Scientist: The target is a bacterial ParE-like toxin domain-containing protein.

Target sequence: MHYTTRRFWKCYDDLPPQVQETADQCYELLKADPSHPSLHFKKIGKKYWSVRAGLDYRALGVEVESGISWFWIGTHAEYDKLIGKL

Starting minibinder: QSFIFYLLLVTEKYGEPIIAKYSDEQLDELERLMKKYKKQGYSDEEIAKKLYDYAKNNMKPLP

Predicted structure:
């Protein structure tokens, strides 16, 4: 159901190590309990989904035939800029 | 605007999840084209359309 792209990992590699750990924990929680309130797992627009990775970070995924492909992770500010202009 | 922005815009306007459909090398080529189009002064929507059309006409999606 959940997949990650090579571009997601490029974004991930640029994150501070403590944020990488938070992102890993977020992914495990998403697999185990997608309704967990700290995730804020929700649909954005026609084909996009988002989750929170701690207070200051967000991840984006796109619907594919077999689930959600996660392609980006970055700061809350970068996320707002991307989504607010669509 | 970043390259990710244009990929999101293509998905919203054309329903095409380019991020999942093309190789890293093809996405790198699209990113280079995006930078060229920005220098040429095209609008955000014009850039999204040009990237969509280029990929459709010149690239083979992953299986």

All structures and outcomes here are computed, and none has been measured.

Is the interaction likely to be reinforced by the binder change p.Leu27Tyr?

Colleague: No, it is likely to be badly undermined. Leu27, in the binder's second helix, rests against target Arg7. With tyrosine, no reliable binding pose emerges, perhaps because the larger ring fits poorly there.

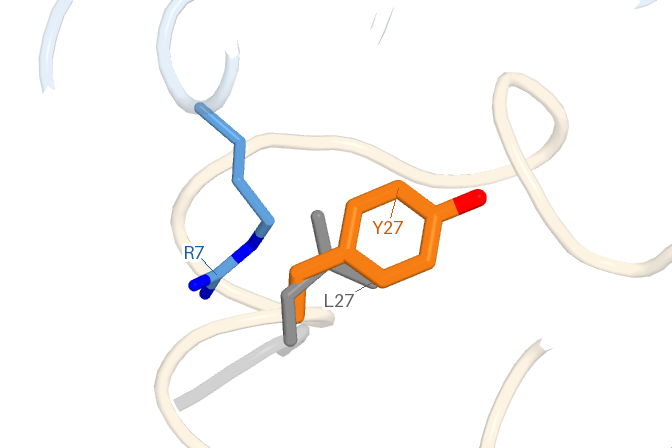
The p.Leu27Tyr change beside target Arg7, with the old side chain gray, the new one orange and target residues blue. Only one of the repeated predictions is pictured each time, with dashes for its possible hydrogen bonds; only those that persist from model to model count as bonds in the text.

Scientist: If we introduce p.Asp24Tyr and p.Glu31Tyr, should we expect improvement?

Colleague: No, expect a steep decline. In that same helix, Asp24 forms a salt bridge with target Arg6, and Glu31 with target Arg7. Tyrosines remove both negative charges, which may explain why the model cannot place the binder confidently.

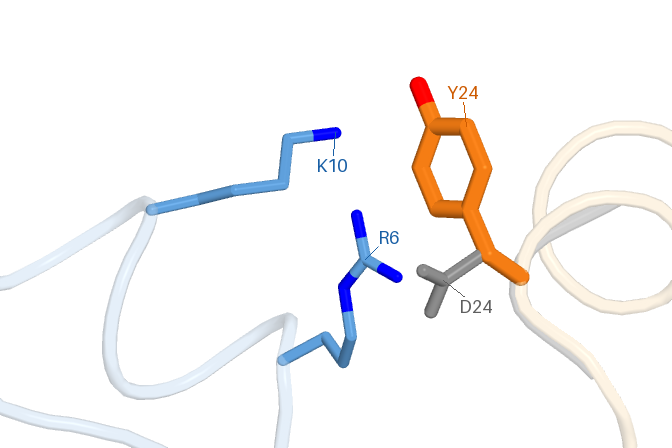
The p.Asp24Tyr change, overlaid on the earlier pose, with target Arg6 and Lys10.

Scientist: Is p.Phe5Gly with p.Asp28Glu predicted to be better, worse or the same as the baseline?

Colleague: About the same, so the baseline stays. Phe5, in the first helix, lies against target Lys85 and Leu86, whereas glycine only grazes target Leu82. Position 28 trades its salt bridge with target Arg7 for a faint touch on target Lys10, and binder Leu9 and Leu27 lose contacts. The contacts don't explain why this costs so little.

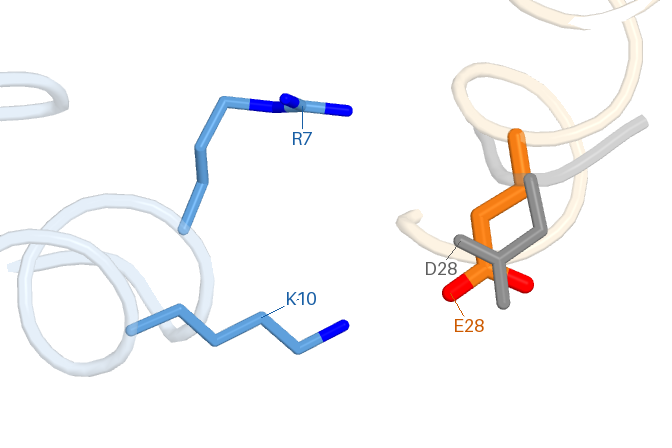
The p.Asp28Glu change with target Arg7 and Lys10.

Scientist: Does p.Phe5Leu with p.Ile19Lys reduce the binder's hold?

Colleague: Yes, the predicted hold is greatly reduced, with no dependable pose. Ile19, in a binder loop, sits against target Phe71. A charge probably suits that oily contact poorly, though the smaller side chain at position 5 may contribute.

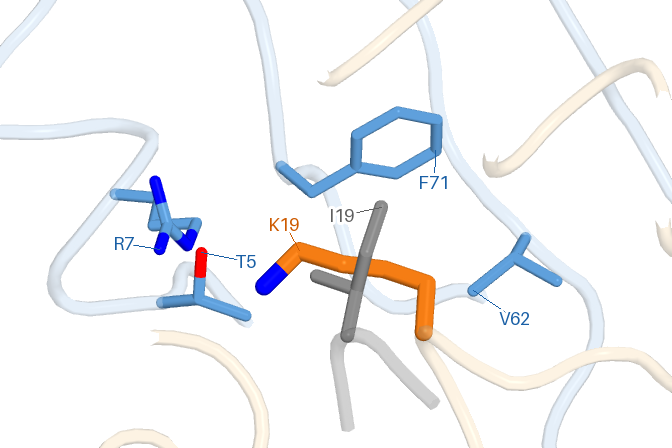
The p.Ile19Lys change with target Thr5, Arg7, Val62 and Phe71.

Scientist: Is p.Phe5Asn with p.Asp28Thr predicted to bind more strongly?

Colleague: No, it is predicted to bind more weakly. Asn5 hydrogen-bonds to the backbone of target Leu82 and keeps target Lys85, but loses Leu86. Thr28 makes no lasting contact. Binder Phe3, Leu27 and Glu31 also let go of target Arg7, which may outweigh new contacts from binder Gln1 and Ile19.

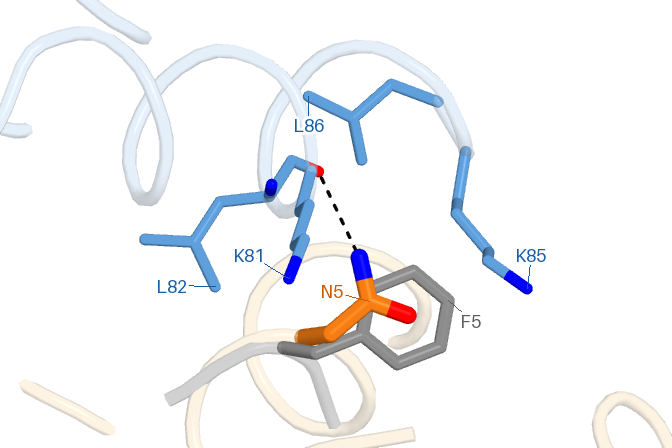
The p.Phe5Asn change with target Lys81, Leu82, Lys85 and Leu86.

Scientist: How does p.Asp24Leu affect the computed favourability of binding?

Colleague: It drops sharply, and the pose becomes uncertain. Leucine is close to aspartate in size but cannot form the salt bridge with target Arg6. Since tyrosine here also appears in a much poorer design, the charge probably matters.

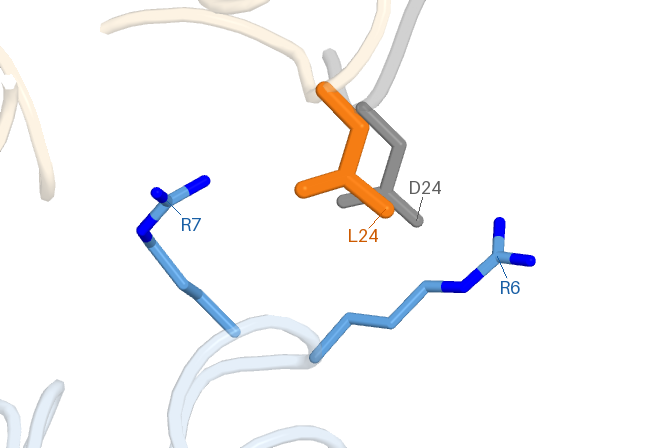
The p.Asp24Leu change with target Arg6 and Arg7.

Scientist: Is p.Glu31Tyr alone likely to reinforce the interaction?

Colleague: No, it likely undermines it. The salt bridge with target Arg7 disappears and tyrosine finds no stable partner. A new backbone hydrogen bond from binder Leu7 to target Tyr48 apparently doesn't compensate.

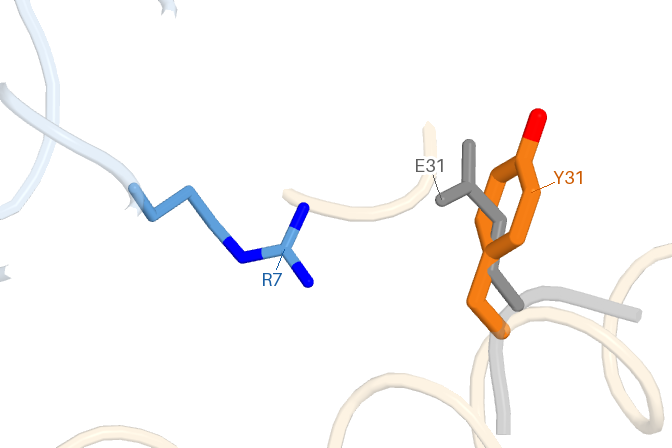
The p.Glu31Tyr change with target Arg7.

Scientist: Should we expect improvement from p.Phe5Lys with p.Leu8Lys?

Colleague: No, expect a large decline, without a trustworthy pose. Leu8, in the first helix, nestles among target Tyr48, Phe71, Leu82 and Leu86. Burying a charge there is probably costly, and Lys5 could also repel target Lys85.

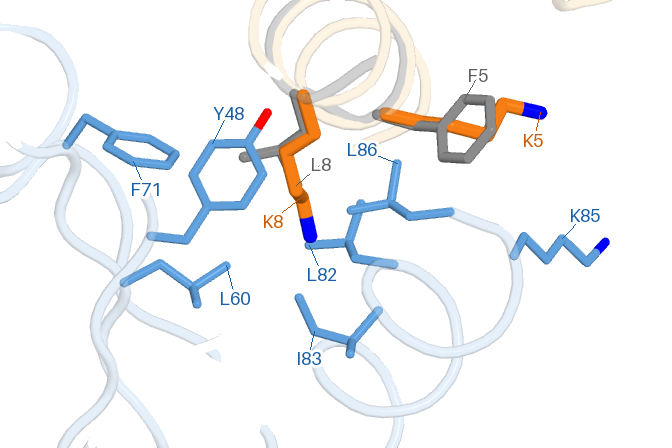
The p.Leu8Lys and p.Phe5Lys changes, overlaid on the earlier pose, with target Tyr48, Leu60, Phe71, Leu82, Ile83, Lys85 and Leu86.

Scientist: How does p.Phe5Trp with p.Glu12Lys compare with the baseline?

Colleague: It is predicted to be better, and both changes carry forward. The broader Trp5 ring covers target Leu82 as well as Lys85 and Leu86. Position 12 gives up hydrogen bonds and packing with target Lys46 and Tyr48, and instead lies against target Leu86, hydrogen-bonding to its backbone. Either change could be responsible.

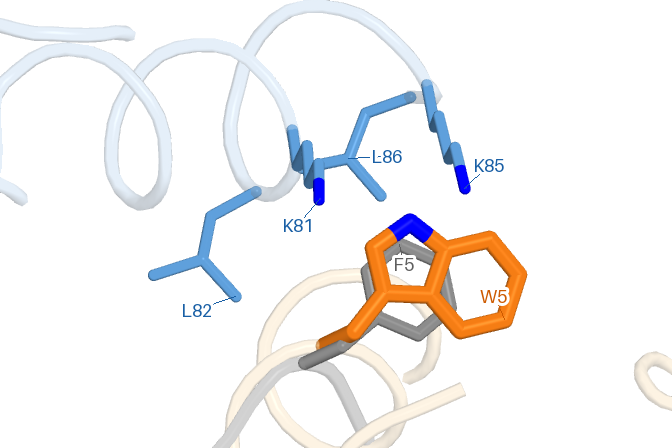
The p.Phe5Trp change with target Lys81, Leu82, Lys85 and Leu86.

Scientist: Does p.Leu8Asp loosen the hold?

Colleague: Yes, the modelled hold is far weaker, with no convincing pose. In this baseline, Leu8 contacts target Tyr48 and Leu86. Aspartate is shorter and charged, and together with the lysine design it suggests this position needs a hydrophobic side chain.

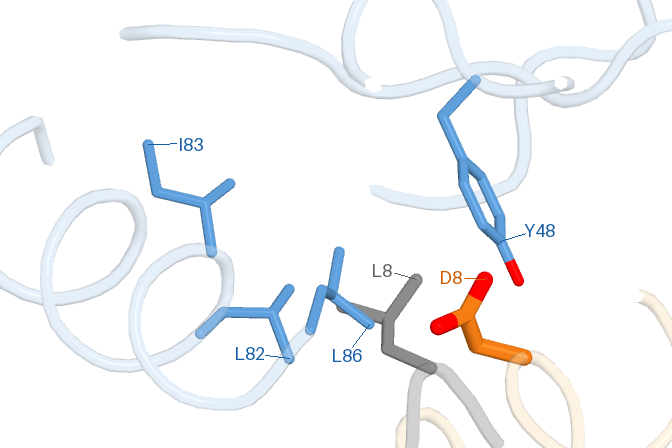
The p.Leu8Asp change with target Tyr48, Leu82, Ile83 and Leu86.

Scientist: Is p.Thr11Asp predicted to bind more strongly?

Colleague: Yes, it is predicted to be stronger and becomes the baseline. Like threonine, this first-helix aspartate hydrogen-bonds to and rests against target Tyr48, but it adds a salt bridge with target Lys47, the likely source of the gain. Binder Leu8 also reaches target Leu82, while binder Trp5, Leu9 and Lys12 lose interactions with target Leu86.

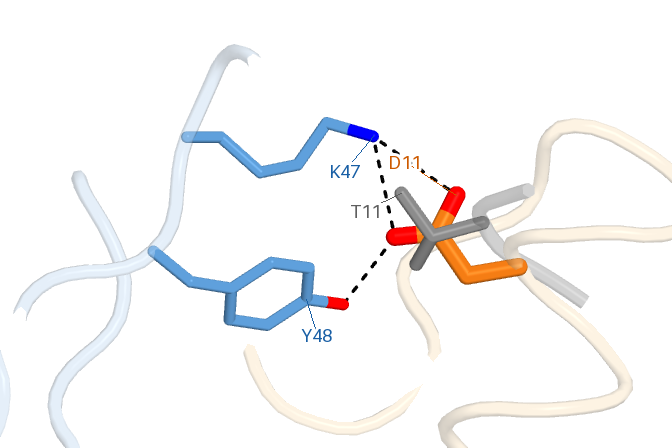
The p.Thr11Asp change with target Lys47 and Tyr48.

Scientist: What does p.Leu27Tyr with p.Glu31Asp do to the favourability of binding?

Colleague: It falls a long way in the prediction. Tyr27 only brushes target Arg7, as leucine does in the baseline. Asp31 keeps the charge but loses the salt bridge to that arginine, possibly through shorter reach. Binder Ala20 also leaves target Val62, and binder Asp24 loses a backbone hydrogen bond with target Arg6. Tyr27 fares badly alone too, so Asp31's share is unclear.

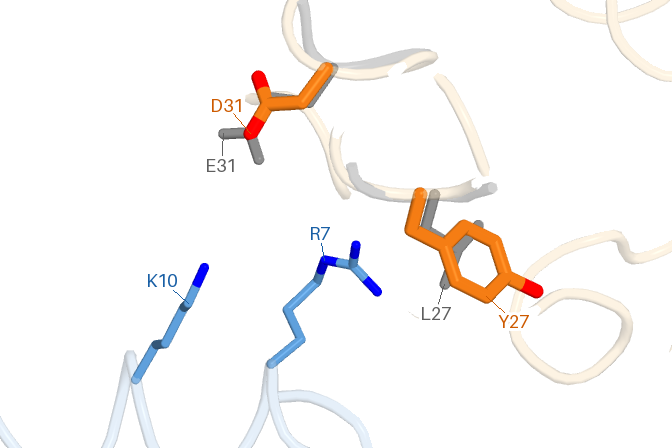
The p.Glu31Asp and p.Leu27Tyr changes with target Arg7 and Lys10.

Scientist: Is p.Asp11Phe likely to reinforce the interaction?

Colleague: No, it likely undermines it. The ring lies against target Lys47 and Tyr48 but offers neither the salt bridge nor the hydrogen bond. Binder Trp5, Leu9 and Lys12 regain their interactions with target Leu86, so the polar pairing seems worth more than those extra contacts.

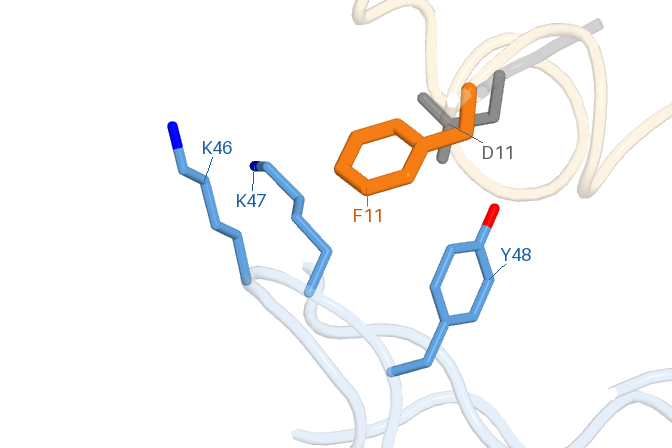
The p.Asp11Phe change with target Lys46, Lys47 and Tyr48.

Scientist: If we introduce p.Glu25Asp and p.Tyr37Trp, should we expect improvement?

Colleague: Yes, improvement is expected, and both join the baseline. Glu25 hardly reaches target Arg6, whereas Asp25 forms a salt bridge with it. Position 37, further along the second helix, has no lasting target contact with either ring. The bridge is a plausible explanation, but neither change is tested alone.

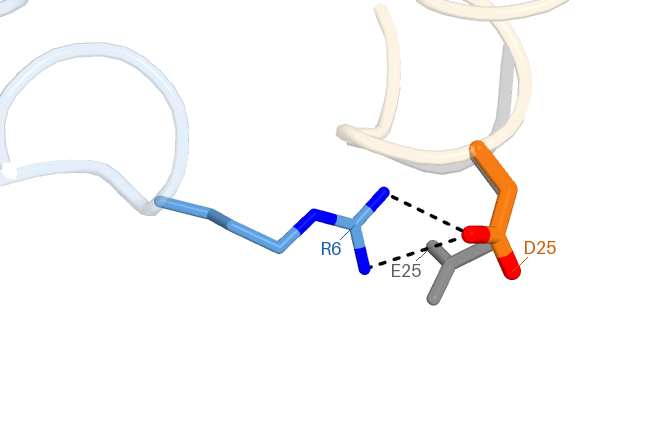
The p.Glu25Asp change with target Arg6.

Scientist: Is p.Ile18Leu with p.Asp53Asn better, worse or the same?

Colleague: About the same by prediction, so neither is kept. Position 18 in the loop and position 53 in the third helix make no sustained target contact before or after. Binder Lys12 loses a hydrogen bond to the backbone of target Lys85, at no evident cost.

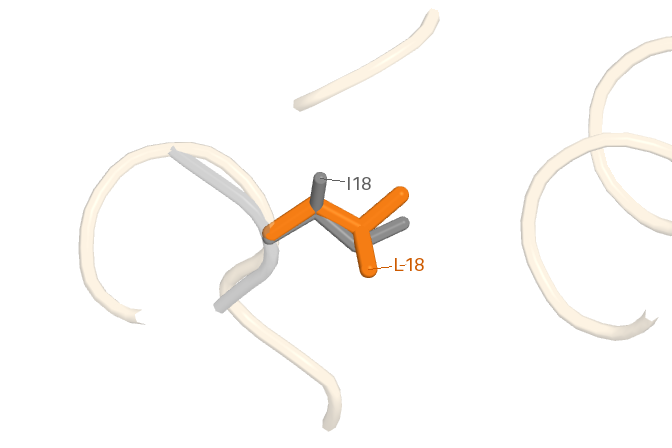
The p.Ile18Leu change, with no target residue close enough to draw.

Scientist: Does p.Glu45Asp reduce the hold?

Colleague: No, the predicted hold is essentially unaffected, and the baseline stays. This shortens an acidic side chain in the third helix, and neither version engages the target.

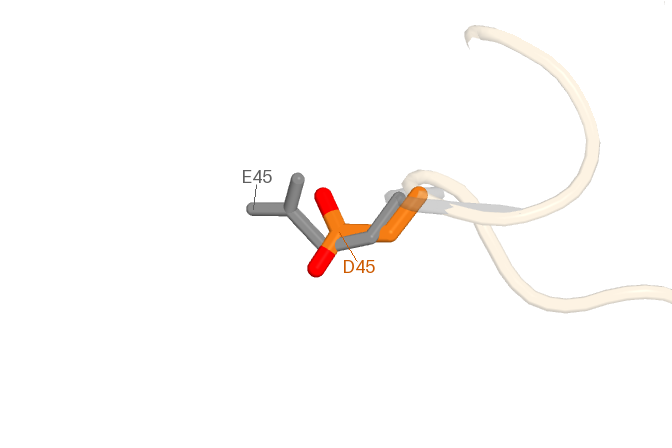
The p.Glu45Asp change, with no target residue nearby to draw.

Scientist: Is p.Lys13Leu predicted to bind more strongly?

Colleague: No, the prediction is comparable, so Lys13 stays. Although it sits in the first helix, neither side chain has a steady target partner. The hydrogen bond between binder Lys12 and target Lys85 again disappears, suggesting it is dispensable.

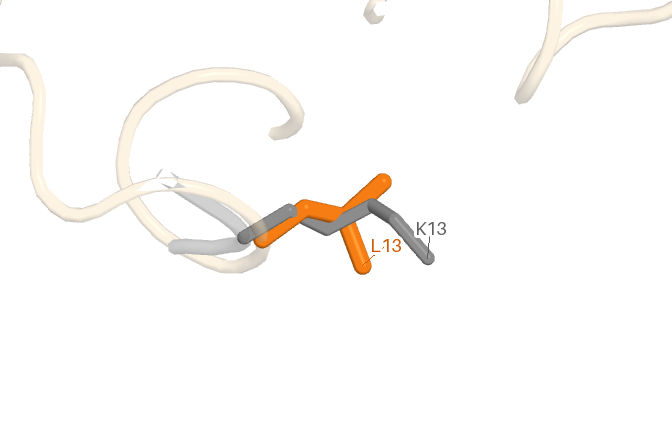
The p.Lys13Leu change, with no target residue close enough to show.

Scientist: How does combining p.Lys13Leu and p.Ile18Leu affect the favourability of binding?

Colleague: The computed favourability is about unchanged, and the baseline stands. Neither leucine settles against the target. Binder Asp24 gains a hydrogen bond to the backbone of target Arg6, without clear benefit.

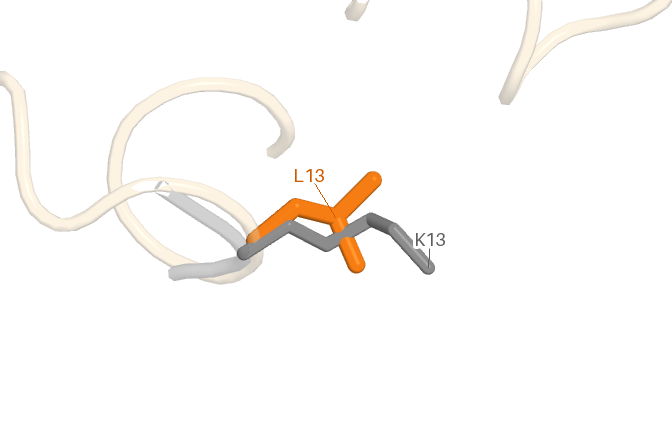
The p.Lys13Leu change, with no target residue within drawing range.

Scientist: Which design is best overall?

Colleague: The one carrying p.Phe5Trp, p.Thr11Asp, p.Glu12Lys, p.Glu25Asp and p.Tyr37Trp. It is predicted to bind far better than the start, with a confidently modelled interface.

Its sequence is: QSFIWYLLLVDKKYGEPIIAKYSDDQLDELERLMKKWKKQGYSDEEIAKKLYDYAKNNMKPLP

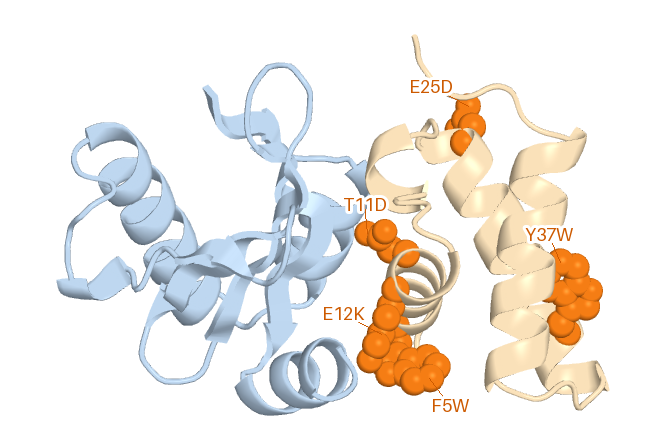
The final complex, with the target pale blue, the binder pale orange and side chains that differ from the start as orange spheres.

Scientist: What does this target want from a binder?

Colleague: The predictions favor hydrophobic packing flanked by acidic side chains. Binder Ile4, Trp5 and Leu8 cover the surface formed by target Tyr48, Phe71, Leu82, Lys85 and Leu86, with binder Lys12 alongside, though position 5 appears less demanding than position 8. In the loop, binder Ile19 and Ala20 meet target Val62, and Ile19 also meets target Phe71.

For charge, they favor binder Asp11 facing target Lys47 and Tyr48, and binder Asp24, Asp25, Asp28 and Glu31 around target Arg6 and Arg7, where binder Phe3 also rests.

They disfavor charge at binder position 8 and possibly 19, tyrosine at 27, and replacing the acids at 11, 24 or 31 with hydrophobic or aromatic side chains. The changes tried at binder positions 13, 18, 45 and 53, which lack steady target contacts, make little predicted difference.